The target is the N-terminal of MaoC-like dehydratase domain-containing protein from Bacillaceae.

Target sequence: MKSDRVTVTLTEEMVVNYEKIFGKQKSLPPSFPMLFYQFIPLPWEYGGAPIHRKQLCFCQKKLVIGETYRCEVTLDRKVKRGKNSFYTQSLIGYDYMGEECFRCVSELAIRLP

Starting minibinder, 69 residues: SDFLFFLETEQELRIVFSDIAEDEGYTLKVEQKGDYLYFTLRNKKETITFTYLRVGKKWVFVSIIKKPN

This is the structural model for those sequences.
């Protein structure tokens, strides 16, 4: 299962918003594209608050202010273990040539009712 | 909502981490230092520390650090 692809432009406003939360940065960290989730509707629901259990962020290319990325989120795995559901999902961004620029893999825990 | 997937209440965090600790055989330590909240899961093999930063009345995920014991 995956989201529709959404075009997201990395703007100076996004950098300002990131720095309000995380402080000034010398360069954009590999985790920066996590902000792009706000623009990408997901076709699945968690049924509770998703809590990060694992997070791996990779930049295949340097993130560039003003660059436009084609972005999608894939649901790679969903399993139930104990009192929780675990969602493994990947936020992936491509340049205009279709080359992968970044990938953020998250494992999220959601408490079962 | 801008960061909905990354803003959680302390109550929700405590409940989920307590359940994970119980279900997966970890001890849990919760520690707040200033604007940072730390959840540390420890078993015989490893120690995993989850770091959150205060944003108003909620917390944003910062990092996970996993170390062998």
């Amino acid at each position: 299962m995956k989201s529709d692809r959404v075009t997201v432009t990395l703007t100076e406003e996004m950098v300002v918003n990131y720095e309000k939360i995380f402080g000034k940065q010398k360069s954009l960290p590999p985790s920066f594209p996590m902000l792009f989730y706000q623009f990408i509707p997901l076709p699945w629901e968690y049924g509770g608050a998703p809590i990060h259990r694992k997070q791996l962020c990779f930049c295949q290319k340097k993130l560039v202010i003003g660059e436009t990325y084609r972005c999608e989120v894939t649901l790679d795995r969903k399993v139930k273990r104990g009192k929780n559901s675990f969602y493994t999902q990947s936020l992936i961004g491509y340049d205009y040539m279709g080359e992968e620029c970044f990938r953020c893999v998250s494992e999220l825990a959601i408490r079962l009712p | 909502s801008d960061f909905l997937f990354f803003l959680e209440t302390e109550q929700e965090l405590r409940i989920v981490f307590s359940d994970i600790a119980e279900d997966e055989g970890y001890t849990l330590k919760v520690e707040q230092k200033g604007d940072y909240l730390y959840f540390t899961l420890r078993n015989k093999k490893e120690t995993i520390t989850f770091t959150y930063l205060r944003v108003g009345k909620k917390w944003v995920f910062v990092s996970i650090i996993k170390k062998p014991n």

Every structure and binding effect described here is computed, and none has been measured.

## Design 1: F3Y

In the F3Y variant, predicted binding is weaker than in the starting design, which remains the current lead. The binder's F3 sits in a loop against target residues I21 and L35. Tyrosine's hydroxyl may be unwelcome beside those hydrocarbon side chains, but the variant has no reliable pose to confirm this.

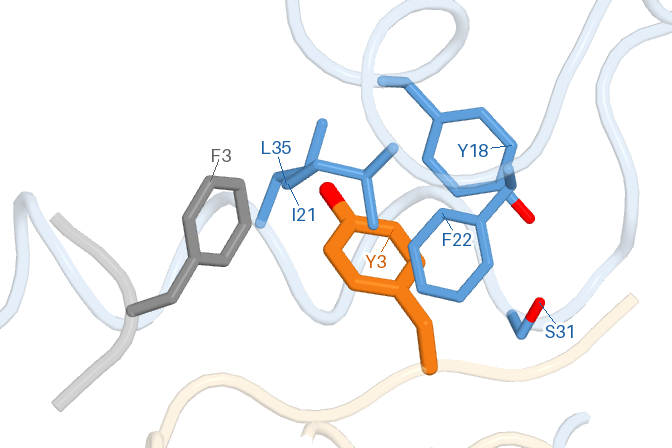
F3Y laid onto the earlier design's pose, with the old side chain gray, the new one orange and target residues, including I21 and L35, blue. These views use one predicted model apiece and draw its polar contacts as dashes; the text counts only contacts that most of the models share.

## Design 2: V16Y

The V16Y variant's predicted affinity decreases relative to the current lead. V16, on the binder's first helix, rests against the target's I51. A bulky aromatic ring plausibly crowds a spot that compact valine fits, although where the tyrosine ends up is uncertain. Valine stays.

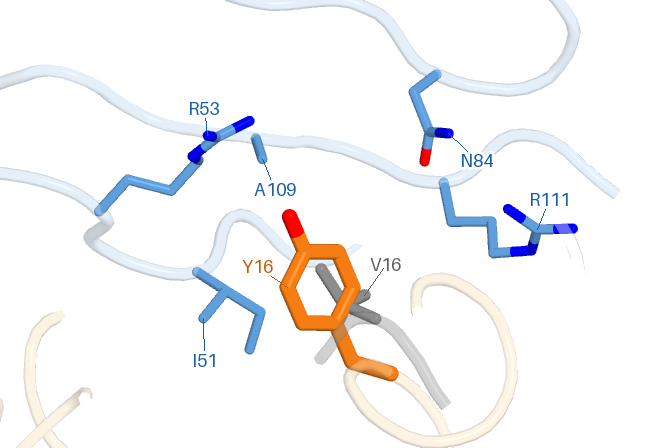
V16Y near target residues I51, R53 and A109.

## Design 3: F5V

Benchmarked against the current lead, F5V ranks lower for predicted binding and is dropped. The binder's loop residue F5 leans on the target's Y37. Valine is smaller and branches close to the backbone, so it could alter both that contact and the loop's shape. Without a dependable pose, the cause stays open.

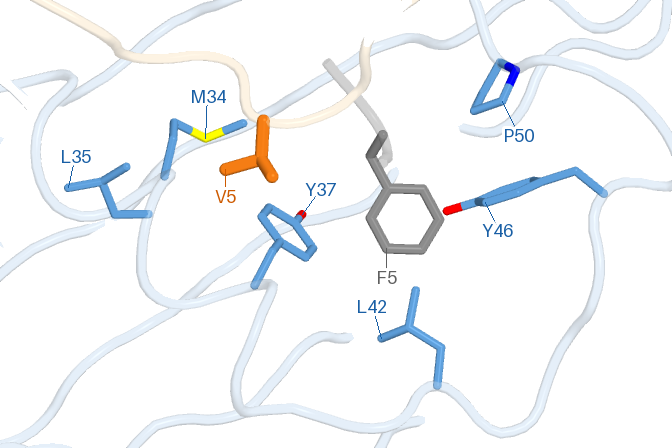
F5V overlaid on the earlier design's pose, near target residues M34, Y37 and L42.

## Design 4: F61Y

If the binder acquires F61Y, the complex is expected to be less stable, so phenylalanine stays. F61, on the binder's fourth strand, lies against the target's H52 and Q55. Polar neighbours might seem to invite a hydroxyl, but burying one is costly unless the geometry allows a hydrogen bond. That is only a possible explanation, since the variant cannot be placed reliably.

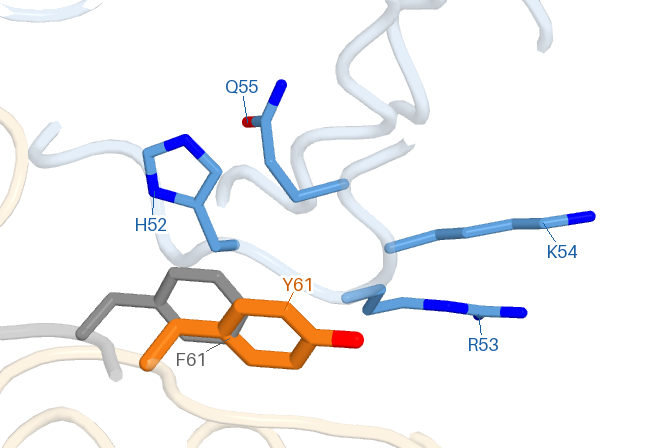
F61Y beside target residues H52, R53, K54 and Q55.

## Design 5: I64T

Within the binder, I64T increases predicted affinity, and this design becomes the current lead. On the fourth strand, isoleucine rests against the target's R53 and K54, whereas threonine hydrogen-bonds to the backbone of R53. Threonine keeps the branched shape and adds a hydroxyl, which probably suits this polar stretch of target strand.

Elsewhere, binder F61 gains contact with target R53 and K54. Binder F17 leaves target I51, D19 loses its packing against target R111, and E24 loses its salt bridge to target R53, so the gain may reflect more than the new hydrogen bond.

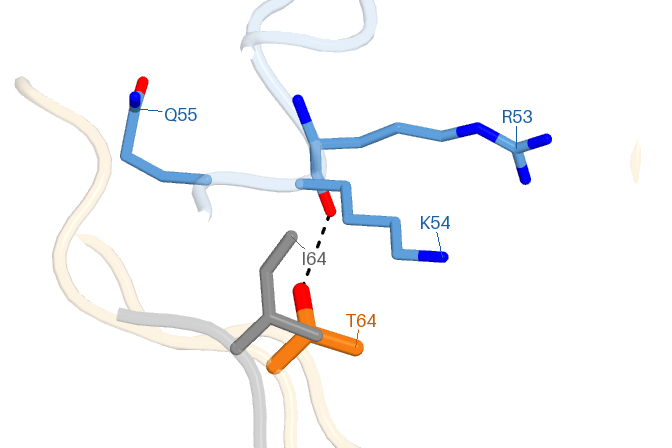
I64T beside target residues R53, K54 and Q55.

## Design 6: E24L

In the E24L variant, modelled binding is far weaker than in the current lead. The binder's helix residue E24 now lies against the target's R81. Leucine removes a negative charge beside that arginine, a plausible cost, though no trustworthy pose shows what happens. Glutamate stays.

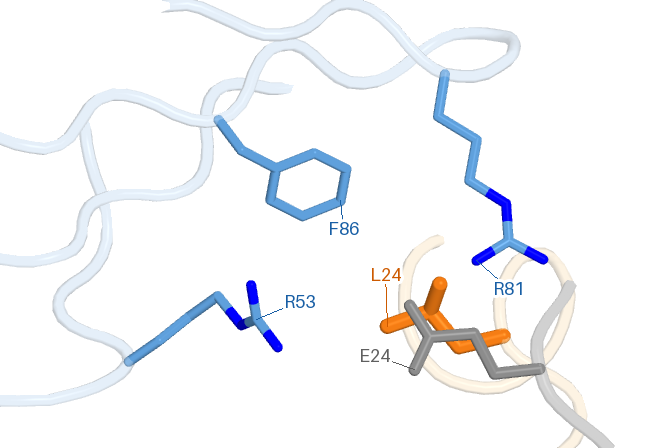
E24L with target residues R53, R81 and F86.

## Design 7: T64K

The T64K variant's computed affinity decreases, so threonine is kept. Lysine gives up the hydrogen bond to the target's R53 backbone and only grazes R53 and K54, whose positive charges may repel it. A new contact between binder L4 and target L35 apparently does not make up the difference.

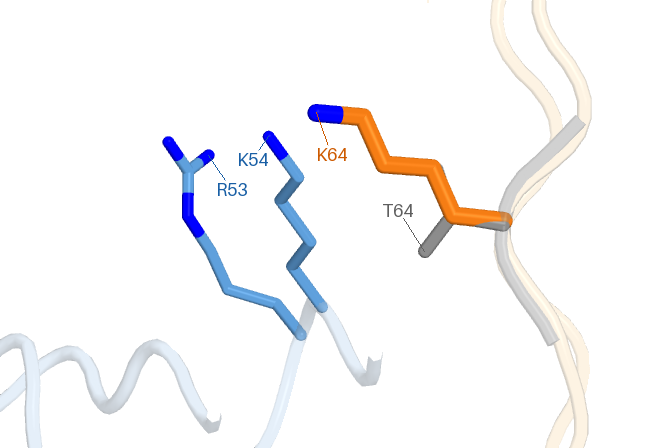
T64K next to target residues R53 and K54.

## Design 8: E8D

Compared with the current lead, E8D ranks about equally for predicted binding and is not carried forward. This binder loop residue touches the target's I51 as either glutamate or aspartate. With charge and contact preserved, the shorter side chain seems to matter little.

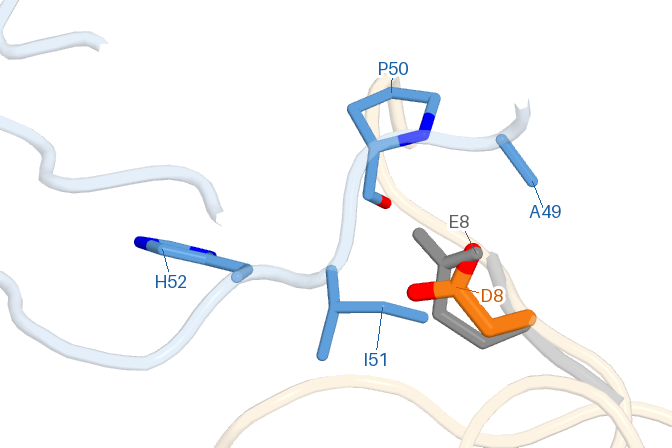
E8D alongside target residues A49, P50, I51 and H52.

## Design 9: L4F

With L4F in the binder, the complex is predicted to be about as stable as before. Leucine in this loop touches the target's I21, while phenylalanine also reaches Y18, F22 and L35. However, the binder's F3 loses its contact with target I21, so the neighbouring rings may be competing for one hydrophobic patch. Leucine stays.

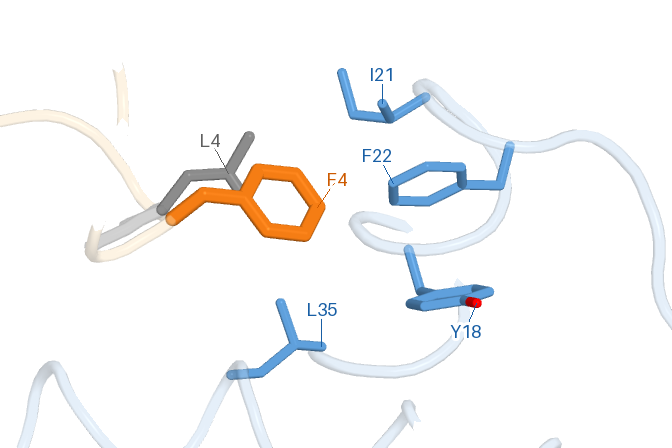
L4F among target residues Y18, I21, F22 and L35.

## Design 10: V60M

The V60M edit decreases the binder's predicted affinity and is set aside. Both valine and methionine meet the target's F22 from the fourth strand, so the contacts do not explain the drop. Valine's general preference for strands could play a part.

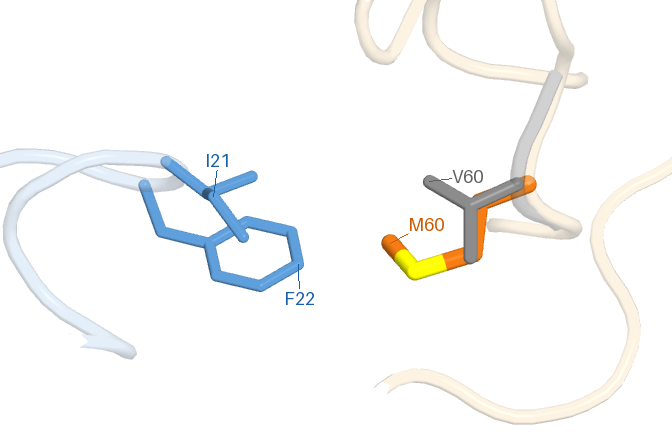
V60M near target residues I21 and F22.

## Design 11: D19Y

In the D19Y variant, binding is predicted to be far weaker than in the current lead. From the binder's helix, D19 touches the target's K83 and forms a salt bridge with its R111. Tyrosine is bulky and cannot supply that charge pairing, which probably contributes, although the variant's pose is unresolved. Aspartate is retained.

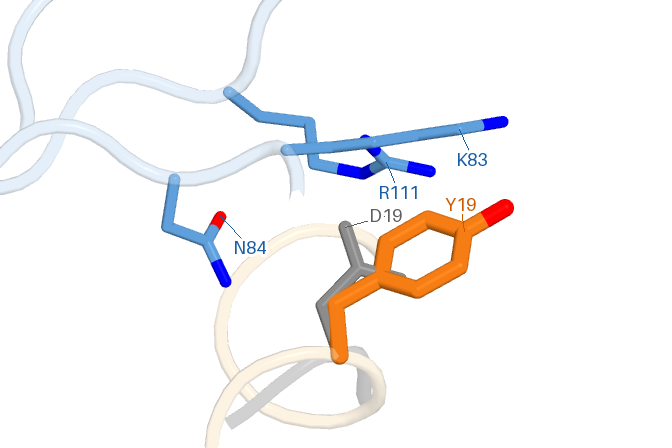
D19Y with target residues K83, N84 and R111.

## Design 12: L13M

The L13M variant's predicted affinity increases, making it the current lead, with I64T carried along. This binder helix position contacts the target's I51 before and after the edit, while binder E8 gains contacts with target A49 and P50. Flexible, unbranched methionine may let the nearby surfaces settle together more closely.

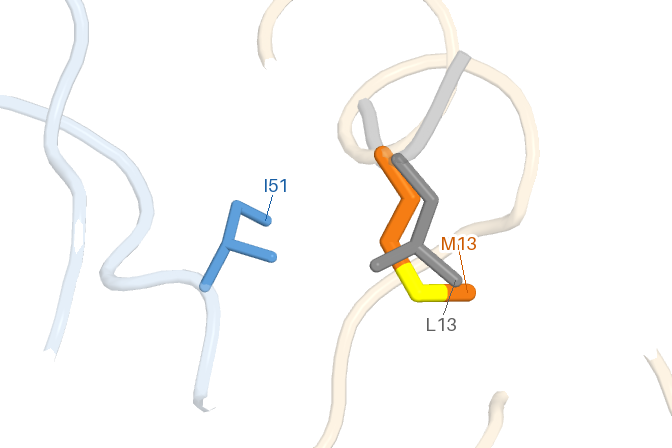
L13M beside target residue I51.

## Design 13: E24W

Set against the current lead, E24W ranks lower for computed binding and is dropped. In the lead, binder E24 forms a salt bridge with target R81. Tryptophan instead lies against the target's R81 and F86, while binder E8 trades its contacts with target A49 and P50 for a hydrogen bond to the H52 backbone. Together with E24L, this suggests that hydrophobic surface is a poor substitute for charge here.

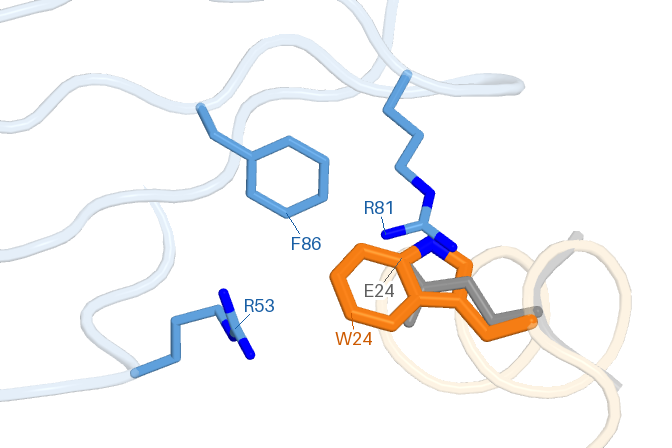
E24W with target residues R53, R81 and F86.

## Design 14: F50Y

If the binder takes on F50Y, the complex is expected to stay about as stable. On the third strand, tyrosine keeps phenylalanine's contact with the target's R53 and adds a hydrogen bond to it. Meanwhile binder F5 gains target F22, but F3 loses target N17 and L35, and L4 loses target I21. These changes may cancel out, and the edit is not kept.

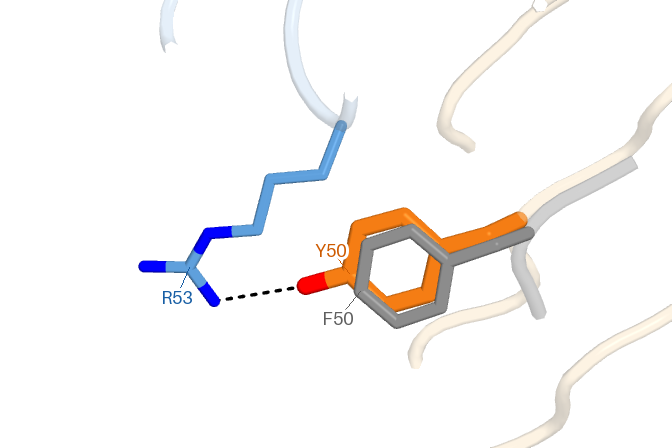
F50Y next to target residue R53.

## Design 15: F3I

Within the binder, F3I leaves predicted affinity about the same. Isoleucine touches the same target residues as phenylalanine, N17, I21 and L35, suggesting that a nonpolar side chain can serve here without being aromatic. The current lead keeps F3.

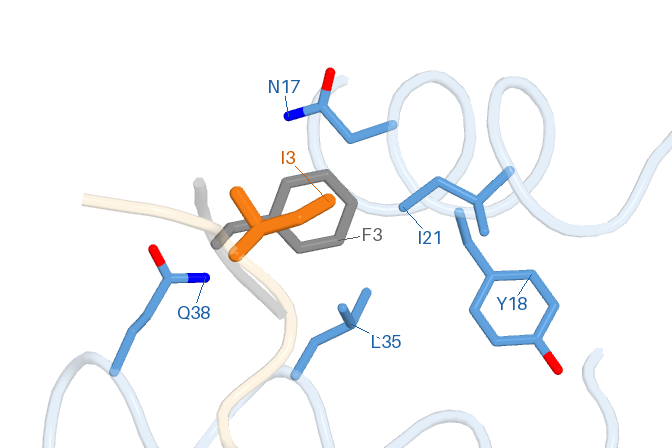
F3I near target residues N17, I21 and L35.

## Design 16: F5P

In the F5P variant, predicted binding is far stronger, and it replaces the current lead while retaining I64T and L13M. Phenylalanine contacts the target's Y37 and L42, whereas proline sits against M34 and Y37. On either side, binder L4 gains target F22 and binder F6 gains target Y46.

Proline restricts the backbone and may hold this loop in a shape that presents its hydrophobic neighbours well. Smaller size alone is an unlikely explanation, given the predicted loss with F5V in the starting design.

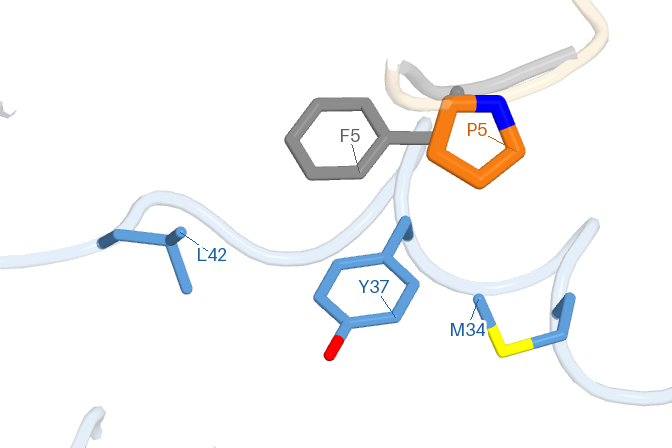
F5P with target residues M34, Y37 and L42.

## Design 17: F3V

The F3V variant's modelled affinity is roughly maintained. Binder F3 now spans the target's M14, N17, Y18, I21 and L35, while valine only brushes N17, L35 and Q38. Binder F6 also loses target Y46. The contacts do not explain why this costs so little, but the large ring appears dispensable. The current lead is unchanged.

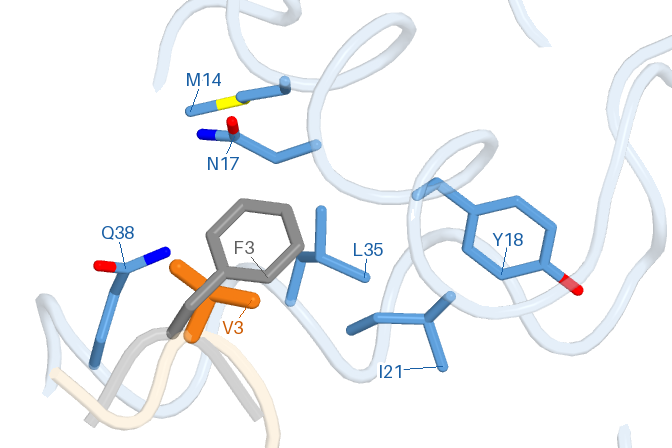
F3V among target residues M14, N17, Y18, I21, L35 and Q38.

## Design 18: D2T

Benchmarked against the current lead, D2T ranks about equally for predicted binding and is not adopted. Either side chain makes only glancing contact with the target's Q38, so this binder loop position probably contributes little.

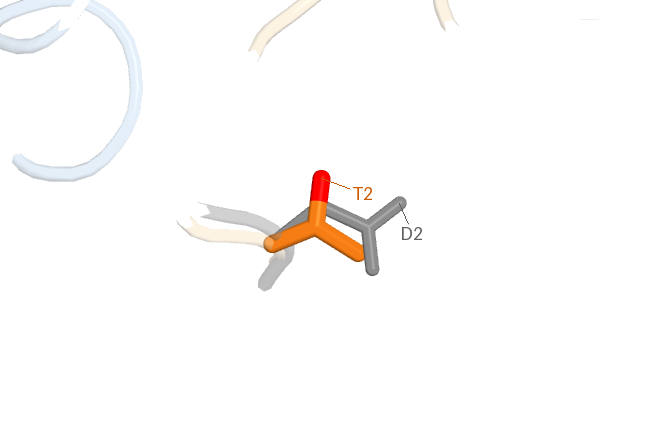
D2T, with no target residue close enough to be drawn.

## Design 19: F6N

If the binder acquires F6N, the complex is predicted to be far less stable, so phenylalanine stays. From the binder's loop, F6 nestles among the target's M34, Y37, Y46, P50, H52 and L108. Asparagine keeps only H52, to which it also hydrogen-bonds.

Binder E8 gains a hydrogen bond to the target's H52 backbone but loses A49 and P50, and binder F3 loses target M14. The new polar contacts apparently cannot compensate for vacating a largely hydrophobic pocket.

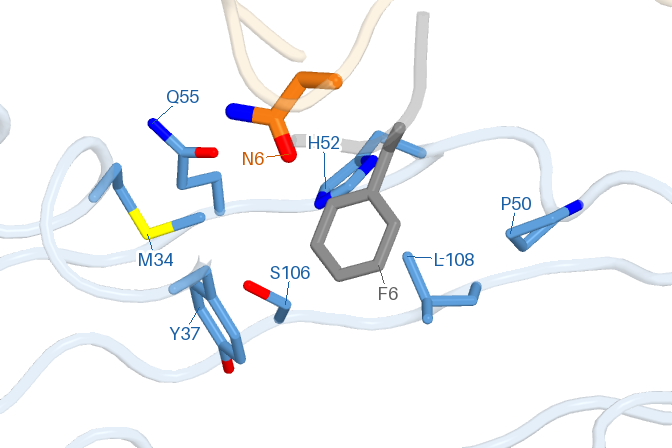
F6N with target residues including M34, Y37, P50, H52 and L108.

## The overall best design

The best design combines F5P, L13M and I64T, and ranks far above the start for predicted binding, with a confidently modelled interface.

Final sequence: SDFLPFLETEQEMRIVFSDIAEDEGYTLKVEQKGDYLYFTLRNKKETITFTYLRVGKKWVFVSTIKKPN

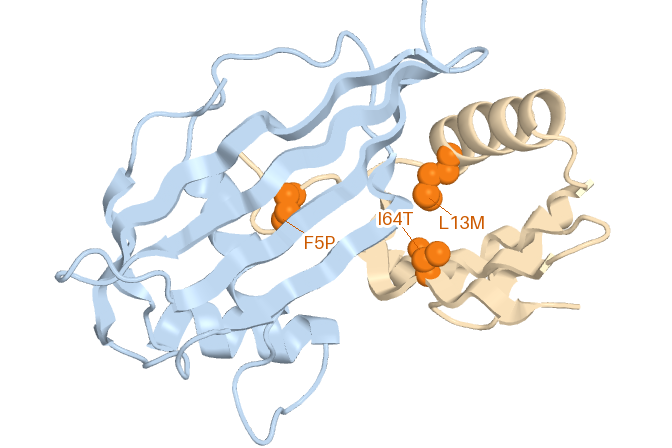
The whole final complex, with the target pale blue, the binder pale orange and the side chains that differ from the start as orange spheres.

## What this target wants

The predictions favor a hydrophobic binder loop, with F6 in the pocket around the target's M34, Y37 and L108, and proline just before it. Binder position 3 tolerates phenylalanine, isoleucine or valine, and position 4 leucine or phenylalanine. Against the target's I51, they favor flexible M13 and compact V16 on the helix.

At the target's basic patch, the predictions favor acidic side chains, with binder D19 pairing with target R111 and binder E24 with target R81. The binder's E22 and D23 also pair with target K83, though neither is tested by an edit. On the binder's fourth strand, the preferred residues are V60 against target F22, F61 along target H52 to Q55, and T64 bonding to the target's R53 backbone.

The predictions argue most strongly against a small polar residue at binder position 6 and against swapping the acids at 19 or 24 for uncharged bulk. They also disfavor tyrosine at 3, 16 or 61, valine at 5, methionine at 60 and lysine at 64.